The target is a Spo0E family sporulation regulatory protein-aspartic acid phosphatase from Anaerobacillus.

Target sequence: MHRDLKNKKMLEEIETARKKMIQLAYENPLNSKEVVDASTKLDKLLNVYNNIDISKKAKTLVHS

Starting antibody Fv, numbered sequentially along each chain: VH: QITLKESGPTLVKPTQTLTLTCTFSGFSLSAGFVAVSWIRQPPGKALEWLASIWGEDLVFNNPSLKSRLTVTKDTSKNQVVLTMTNMDPVDTATYYCARLLLLPTLILVMDVWGQGTLVTVSS VL: DIQMTQSPSSLSTSVGDRVTITCRASQGISNNLAWYQQKPGKAPKLLIYAASTLQSGVASRFSGSGSGTDFTFTISSLQPEDVATYFCQQYTNIRTTFGQGTKLEIK

Folding the sequences together gives this model.
Amino acid sequence: MHRDLKNKKMLEEIETARKKMIQLAYENPLNSKEVVDASTKLDKLLNVYNNIDISKKAKTLVHS
Amino acid sequence: QITLKESGPTLVKPTQTLTLTCTFSGFSLSAGFVAVSWIRQPPGKALEWLASIWGEDLVFNNPSLKSRLTVTKDTSKNQVVLTMTNMDPVDTATYYCARLLLLPTLILVMDVWGQGTLVTVSS
Amino acid sequence: DIQMTQSPSSLSTSVGDRVTITCRASQGISNNLAWYQQKPGKAPKLLIYAASTLQSGVASRFSGSGSGTDFTFTISSLQPEDVATYFCQQYTNIRTTFGQGTKLEIK
Repeated sequence: MHRDLKNKKMLEEIETARKKMIQLAYENPLNSKEVVDASTKLDKLLNVYNNIDISKKAKTLVHS
Repeated sequence: QITLKESGPTLVKPTQTLTLTCTFSGFSLSAGFVAVSWIRQPPGKALEWLASIWGEDLVFNNPSLKSRLTVTKDTSKNQVVLTMTNMDPVDTATYYCARLLLLPTLILVMDVWGQGTLVTVSS
Repeated sequence: DIQMTQSPSSLSTSVGDRVTITCRASQGISNNLAWYQQKPGKAPKLLIYAASTLQSGVASRFSGSGSGTDFTFTISSLQPEDVATYFCQQYTNIRTTFGQGTKLEIK
């Protein structure tokens, strides 16, 4: 029960971070500090939520 | 097995509003780094990006079109709808929808396109 | 907006020949460049992204190179099925722009 509510909150945070990253990619180059920092924040959230090895995907996203 | 298909009128009069529907299958907009994009190609001219919709409601329009564009998603039908107001003969073009991917290596490409639909704007 | 200038506008050559097409960006775009093939009456098909990386399922005779402002697309040995218009796309950010294309024909 409490785990389901925490998962819903984390999903909302993940979606907010994704939207932010995409919005920054409209205004800034994809390899800019702004986009890379937002991508890194998103990867950290995904790593916590999924409890799986998200670090491999996050390293790929950050290596531009 | 990813597909997109454009549908809507092929003839529109000047000043009218164009409504085109992109029906897609084989992927979901809720899957993160995927969008549906609208692109047009006037006869014999370069492709022009019109708009992209990310997720449920994050939409970016080409600023050169001065907010003539509205893009919405019909969640129940795997459909994205483009509305373009105040059509003019210069808007005659083939209109495509495409899957836009933002790949993990920060690559932004249209990997699957619909067949396109020719829209003629004439008296 | 970043303008993409493509050359030549058309090219007629023989089966087996090496084909070279160029794109020039109006400002630096790093390697944020893709190449597409568009056959008559068909939708574009993605061939190359990141200036030089082939999309899955694309024949190895296609290649790309360049960075910054000057980019080259090459067909090492032209085949009959390669008759198409080829164009580049810059994707430095979401406001992407395209080259006007190079129409490739066989003599």

All structures and effects on binding described here are computed, and none has been measured.

## Trial 1: heavy-chain L108->W

With heavy-chain L108->W, predicted affinity falls below that of the starting design, which remains the incumbent. The leucine, in CDR-H3, only grazes target L30, and the tryptophan variant cannot be placed with confidence. The indole may be too bulky for this spot.

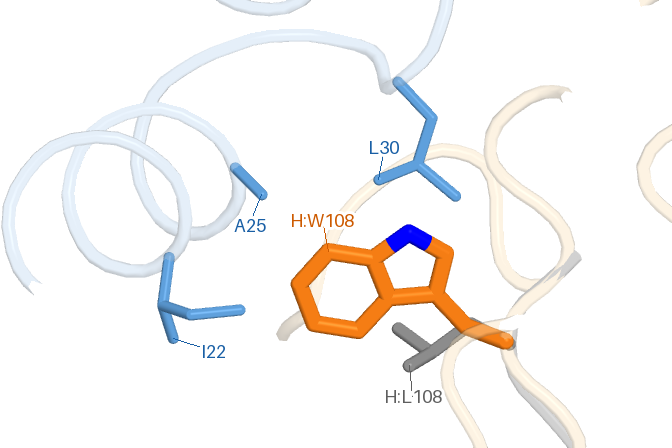
Heavy-chain L108->W laid onto the incumbent's pose, with the old side chain gray, the new one orange and target I22, A25 and L30 blue. Only one of the repeated predictions is pictured each time, with dashes for its possible hydrogen bonds; the discussion ignores those that don't recur across predictions.

## Trial 2: light-chain N93->D

Light-chain N93->D makes the design less likely to bind, by the model. This CDR-L3 asparagine lightly touches target A25, Y26, N28, P29 and L30, whereas aspartate yields no reliable pose. The shape hardly changes, so the likelier problem is a negative charge beside uncharged residues, or the loss of a hydrogen-bond donor.

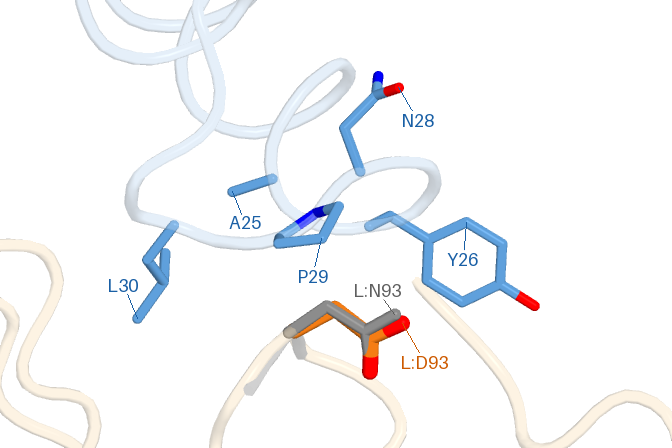
Light-chain N93->D laid onto the incumbent's pose beside target A25, Y26, N28, P29 and L30.

## Trial 3: heavy-chain L108->V

Heavy-chain L108->V leaves predicted affinity about the same, and the incumbent stays. Valine packs against target L30, which leucine only brushes, but light-chain I94 loses its contact with target I22. The gain and loss may cancel.

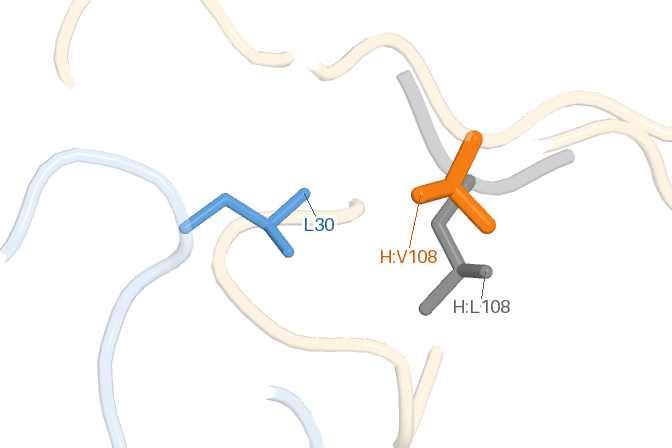
Heavy-chain L108->V next to target L30.

## Trial 4: heavy-chain L106->I and light-chain R95->I

Together, heavy-chain L106->I and light-chain R95->I lower predicted affinity. In the incumbent, the CDR-H3 leucine rests on target L30, while the CDR-L3 arginine lies against target Y26 and hydrogen-bonds to its backbone. The variant has no dependable pose. An isoleucine side chain cannot supply that bond, but either change could be responsible.

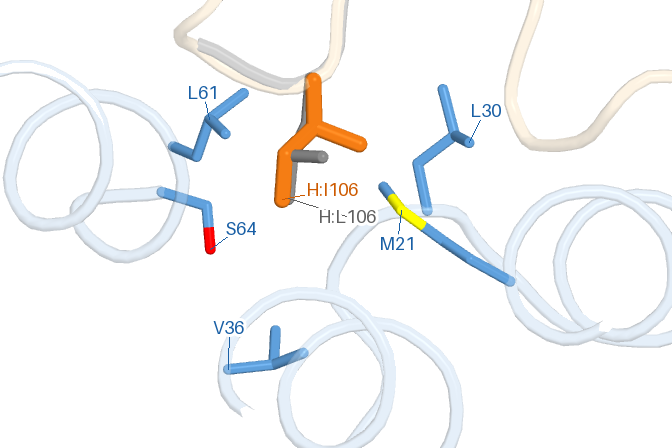
Heavy-chain L106->I laid onto the incumbent's pose among target M21, L30, V36, L61 and S64.

## Trial 5: heavy-chain D57->I

After heavy-chain D57->I, the design is about as likely to bind, by the model, and the change is not kept. The CDR-H2 aspartate forms a salt bridge with target K19. With isoleucine the pose shifts, and the new residue makes a backbone hydrogen bond to target R18 and packs against R18, L42 and L46.

Its neighbours move too: heavy-chain F33 trades target M21 and L42 for L61, heavy-chain W54 trades target I22 for L30, and heavy-chain L58 gains target M21. The new packing may compensate for the lost salt bridge.

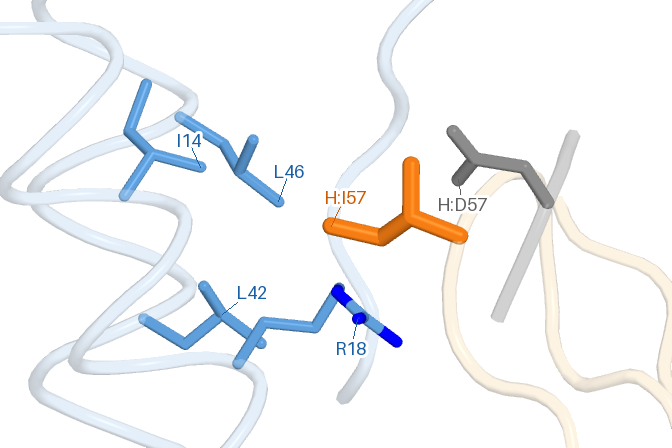
Heavy-chain D57->I, with the incumbent laid onto the new pose, near target I14, R18, L42 and L46.

## Trial 6: heavy-chain D57->G and T105->D

Predicted affinity falls when heavy-chain D57->G is combined with heavy-chain T105->D. Glycine removes the salt bridge to target K19, and aspartate puts a charge where the CDR-H3 threonine skims target T60 and L61. No trustworthy pose emerges, and the two effects cannot be separated.

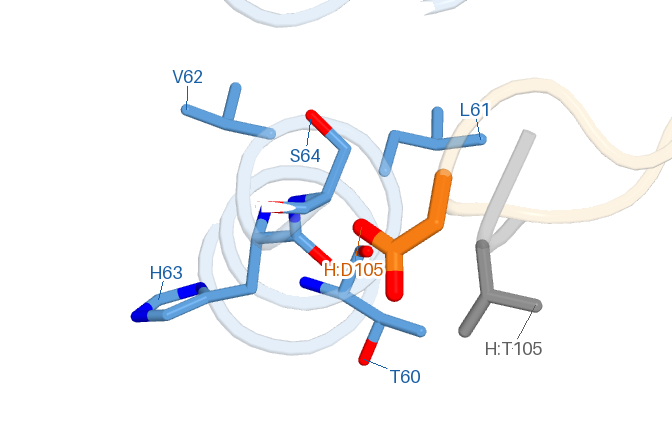
Heavy-chain T105->D laid onto the incumbent's pose beside target T60 through S64.

## Trial 7: heavy-chain N61->M

Heavy-chain N61->M has little effect on predicted affinity and is not carried forward. Both residues hydrogen-bond to target Y26 through the CDR-H2 backbone, which probably explains why the side chain matters little.

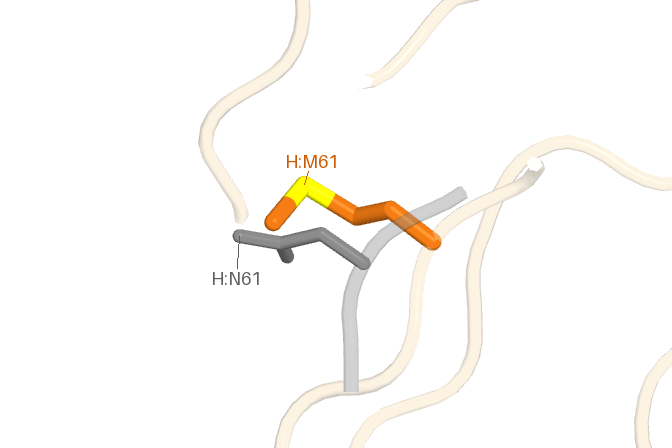
Heavy-chain N61->M, with no target residue near enough to be drawn.

## Trial 8: heavy-chain F33->L

With heavy-chain F33->L, predicted affinity rises, and the variant becomes the incumbent. The CDR-H1 phenylalanine packs against target R18, M21 and L42. Leucine keeps these partners and also reaches target I22, although heavy-chain N61 loses its hydrogen bond to target Y26. A smaller, branched side chain seems to fit this largely nonpolar helical surface better than a flat ring.

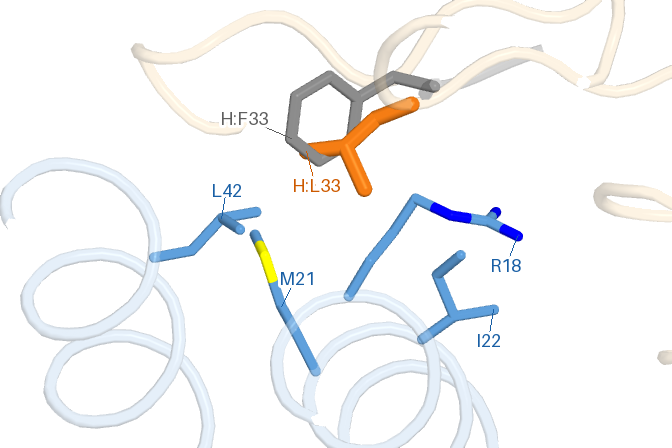
Heavy-chain F33->L among target R18, M21, I22 and L42.

## Trial 9: light-chain T92->M

Light-chain T92->M leaves predicted affinity roughly level, so the incumbent stands. Either CDR-L3 residue sits against target P29 and shares a backbone-to-backbone hydrogen bond with target L30. The longer side chain finds no new partner.

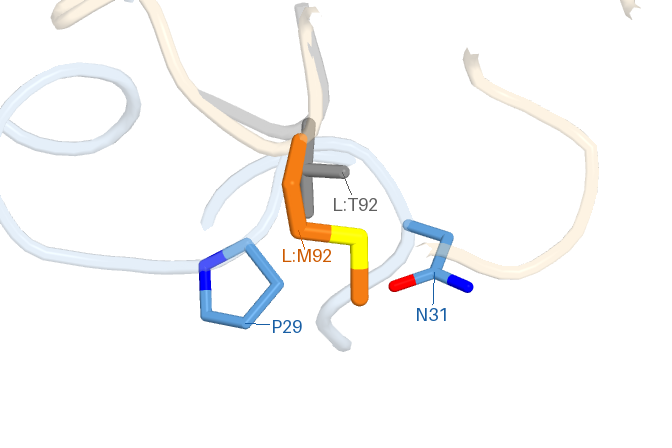
Light-chain T92->M near target P29 and N31.

## Trial 10: heavy-chain G55->W

The heavy-chain G55->W variant is less likely to bind, by the model. The CDR-H2 glycine has no steady contact, whereas tryptophan hydrogen-bonds to target E15 and packs against E15, R18, K19 and I22. Heavy-chain L58 and L106 also gain target Q23 and S39, respectively.

However, heavy-chain L33 loses target M21 and I22, and heavy-chain L102 loses target L30. The added contacts, mostly with polar residues, appear to be worth less than the hydrophobic packing they displace.

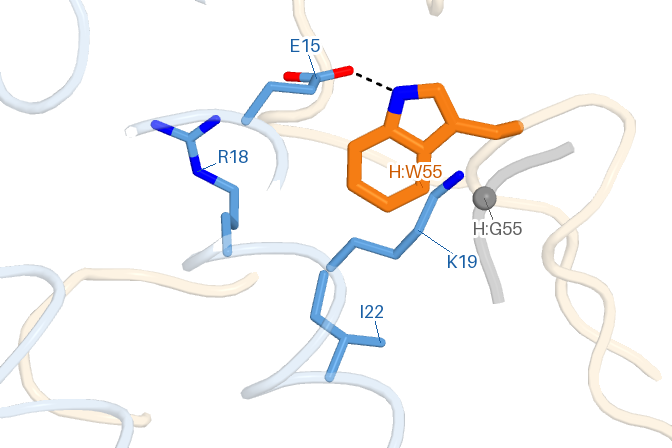
Heavy-chain G55->W beside target E15, R18, K19 and I22.

## Trial 11: heavy-chain D57->L

Heavy-chain D57->L lowers predicted affinity. Leucine cannot form the salt bridge with target K19, and the variant's placement is uncertain. Unlike isoleucine in the starting design, it apparently finds no alternative arrangement to offset that loss.

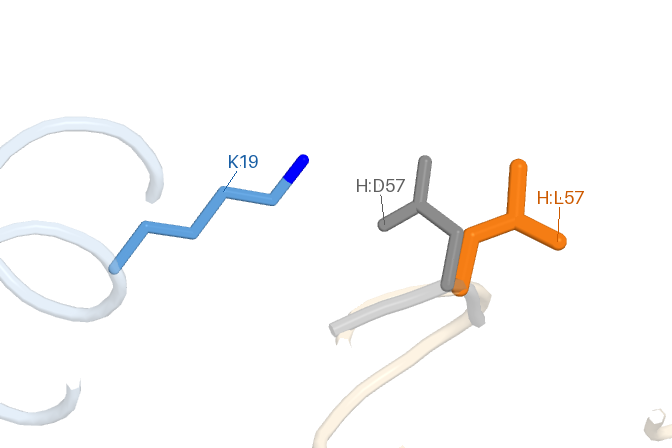
Heavy-chain D57->L laid onto the incumbent's pose near target K19.

## Trial 12: heavy-chain F60->I

With heavy-chain F60->I, predicted affinity is essentially unchanged, and phenylalanine is retained. The CDR-H2 ring covers target I22, Q23 and Y26, while isoleucine keeps only I22 and Y26. This suggests that nonpolar contact with those residues matters more than aromaticity.

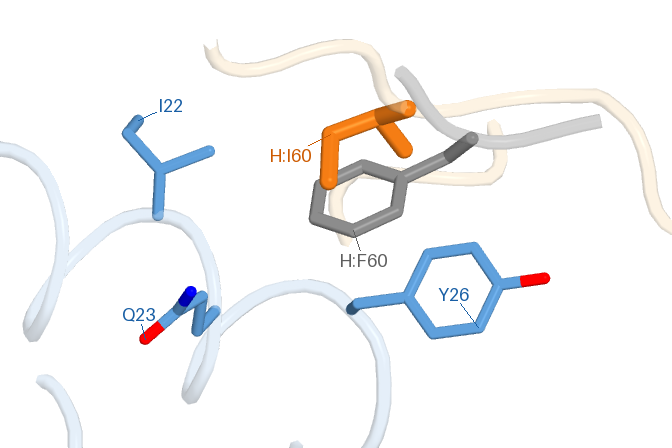
Heavy-chain F60->I against target I22, Q23 and Y26.

## Trial 13: heavy-chain G55->A and light-chain N93->W

Pairing heavy-chain G55->A with light-chain N93->W makes the design far less likely to bind, by the model. The glycine has no stable partner, the asparagine lies lightly against target A25, Y26 and the N28 to L30 loop, and the variant has no credible pose. Tryptophan may crowd that loop, or alanine may disturb a CDR-H2 conformation that needs glycine. The trial cannot distinguish these explanations.

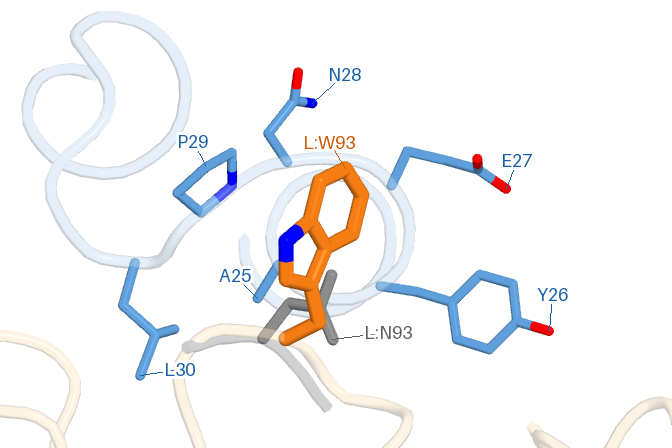
Light-chain N93->W laid onto the incumbent's pose beside target A25 through L30.

## Trial 14: light-chain Y91->F and R95->W

Pairing light-chain Y91->F with light-chain R95->W raises predicted affinity, and both changes enter the incumbent. Tyrosine and phenylalanine alike only graze target L30. Tryptophan gives up the arginine's hydrogen bond and packing with target Y26, retaining just a slight touch.

The new contacts arise in CDR-H3, where heavy-chain L106 settles on target V35, V36 and S39, while it and heavy-chain L102 release target L30. This repacking against a helix may explain the gain, although neither change can be credited alone.

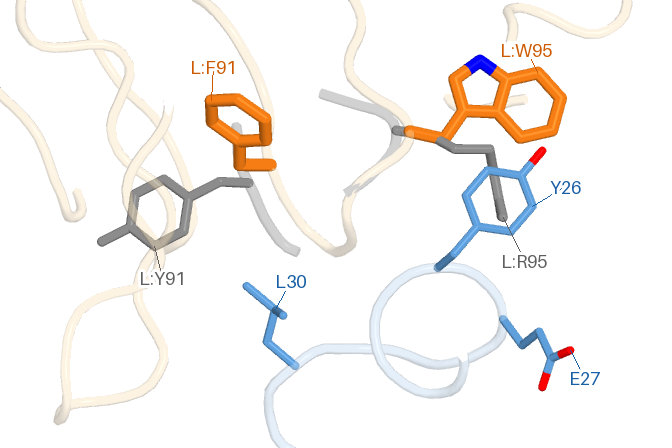
Light-chain R95->W and Y91->F near target Y26, E27 and L30.

## Trial 15: heavy-chain G32->S and D57->F

With heavy-chain G32->S and D57->F, predicted affinity falls. In CDR-H1, serine preserves the glycine's backbone hydrogen bond to target R18. Phenylalanine forfeits the salt bridge with target K19 and makes no lasting contact in return. That uncompensated loss is the likelier cause, though serine may contribute.

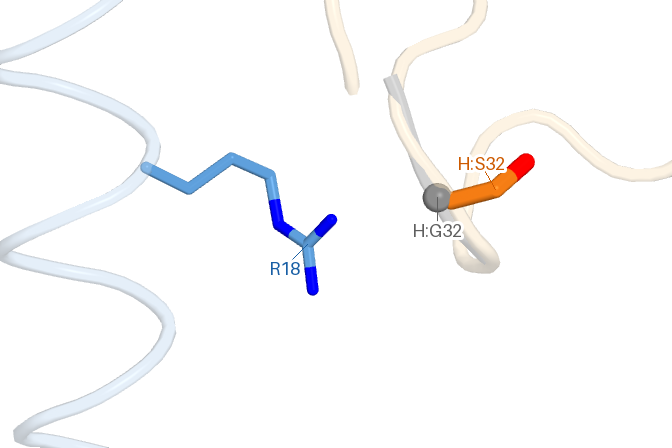
Heavy-chain G32->S beside target R18.

## Trial 16: light-chain T92->R

Light-chain T92->R makes the design more likely to bind, by the model, and is kept. Like threonine and the earlier methionine, arginine packs against target P29 and holds the backbone hydrogen bond with target L30. The contacts therefore do not explain the improvement.

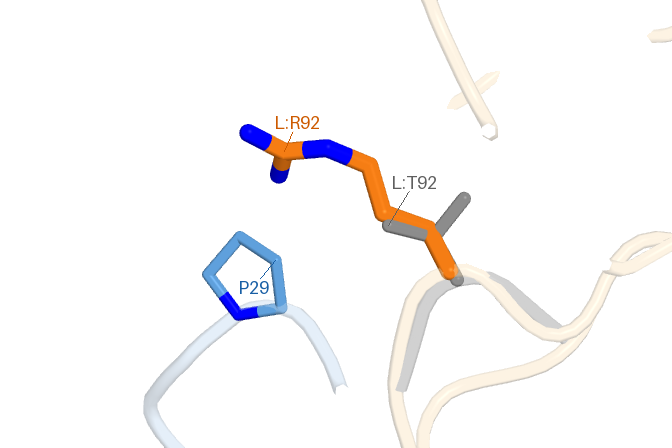
Light-chain T92->R next to target P29.

## The resulting design

The best design carries heavy-chain F33->L and light-chain Y91->F, T92->R and R95->W. Its predicted affinity is far above that of the start, and its interface is modelled with moderate confidence.

Final sequence: VH: QITLKESGPTLVKPTQTLTLTCTFSGFSLSAGLVAVSWIRQPPGKALEWLASIWGEDLVFNNPSLKSRLTVTKDTSKNQVVLTMTNMDPVDTATYYCARLLLLPTLILVMDVWGQGTLVTVSS VL: DIQMTQSPSSLSTSVGDRVTITCRASQGISNNLAWYQQKPGKAPKLLIYAASTLQSGVASRFSGSGSGTDFTFTISSLQPEDVATYFCQQFRNIWTTFGQGTKLEIK

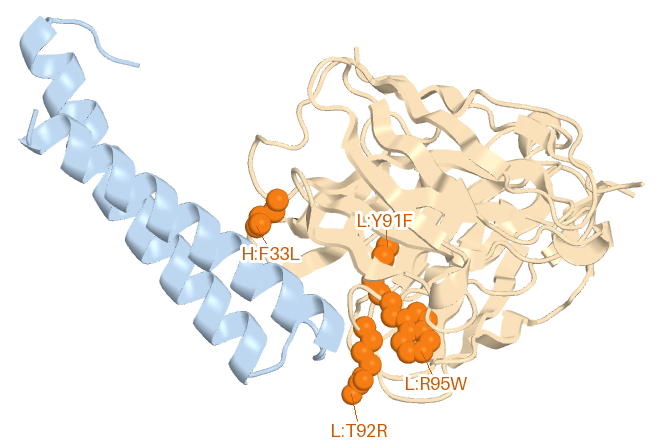
The final complex, with the target pale blue, the binder pale orange and the side chains that differ from the start as orange spheres.

## What the target wants from a binder

The predictions favor nonpolar side chains over the helical surface around target M21, I22 and Y26. Heavy-chain L33, W54, L58 and F60 and light-chain I94 converge on target I22. Leucine is preferred to phenylalanine at heavy-chain 33, while isoleucine serves about as well as the ring at heavy-chain 60. Heavy-chain L102, L106 and L108 extend this cover to target M21, the V35, V36 and S39 patch, and L30, respectively.

Polar contacts accompany this packing. Heavy-chain D57 pairs with target K19, and the backbone of heavy-chain G32 bonds to target R18. Light-chain R92 and I94 make backbone bonds to target L30 and A25, and in the final pose light-chain N93 bonds to the backbone of target Y26. The predictions also favor arginine at light-chain 92, and light-chain F91 and W95 as a pair, for reasons their own contacts leave open.

The predictions argue against tryptophan at heavy-chain 55 or 108, against aspartate and possibly large residues at light-chain 93, and against removing the acid at heavy-chain 57 unless other contacts replace its salt bridge.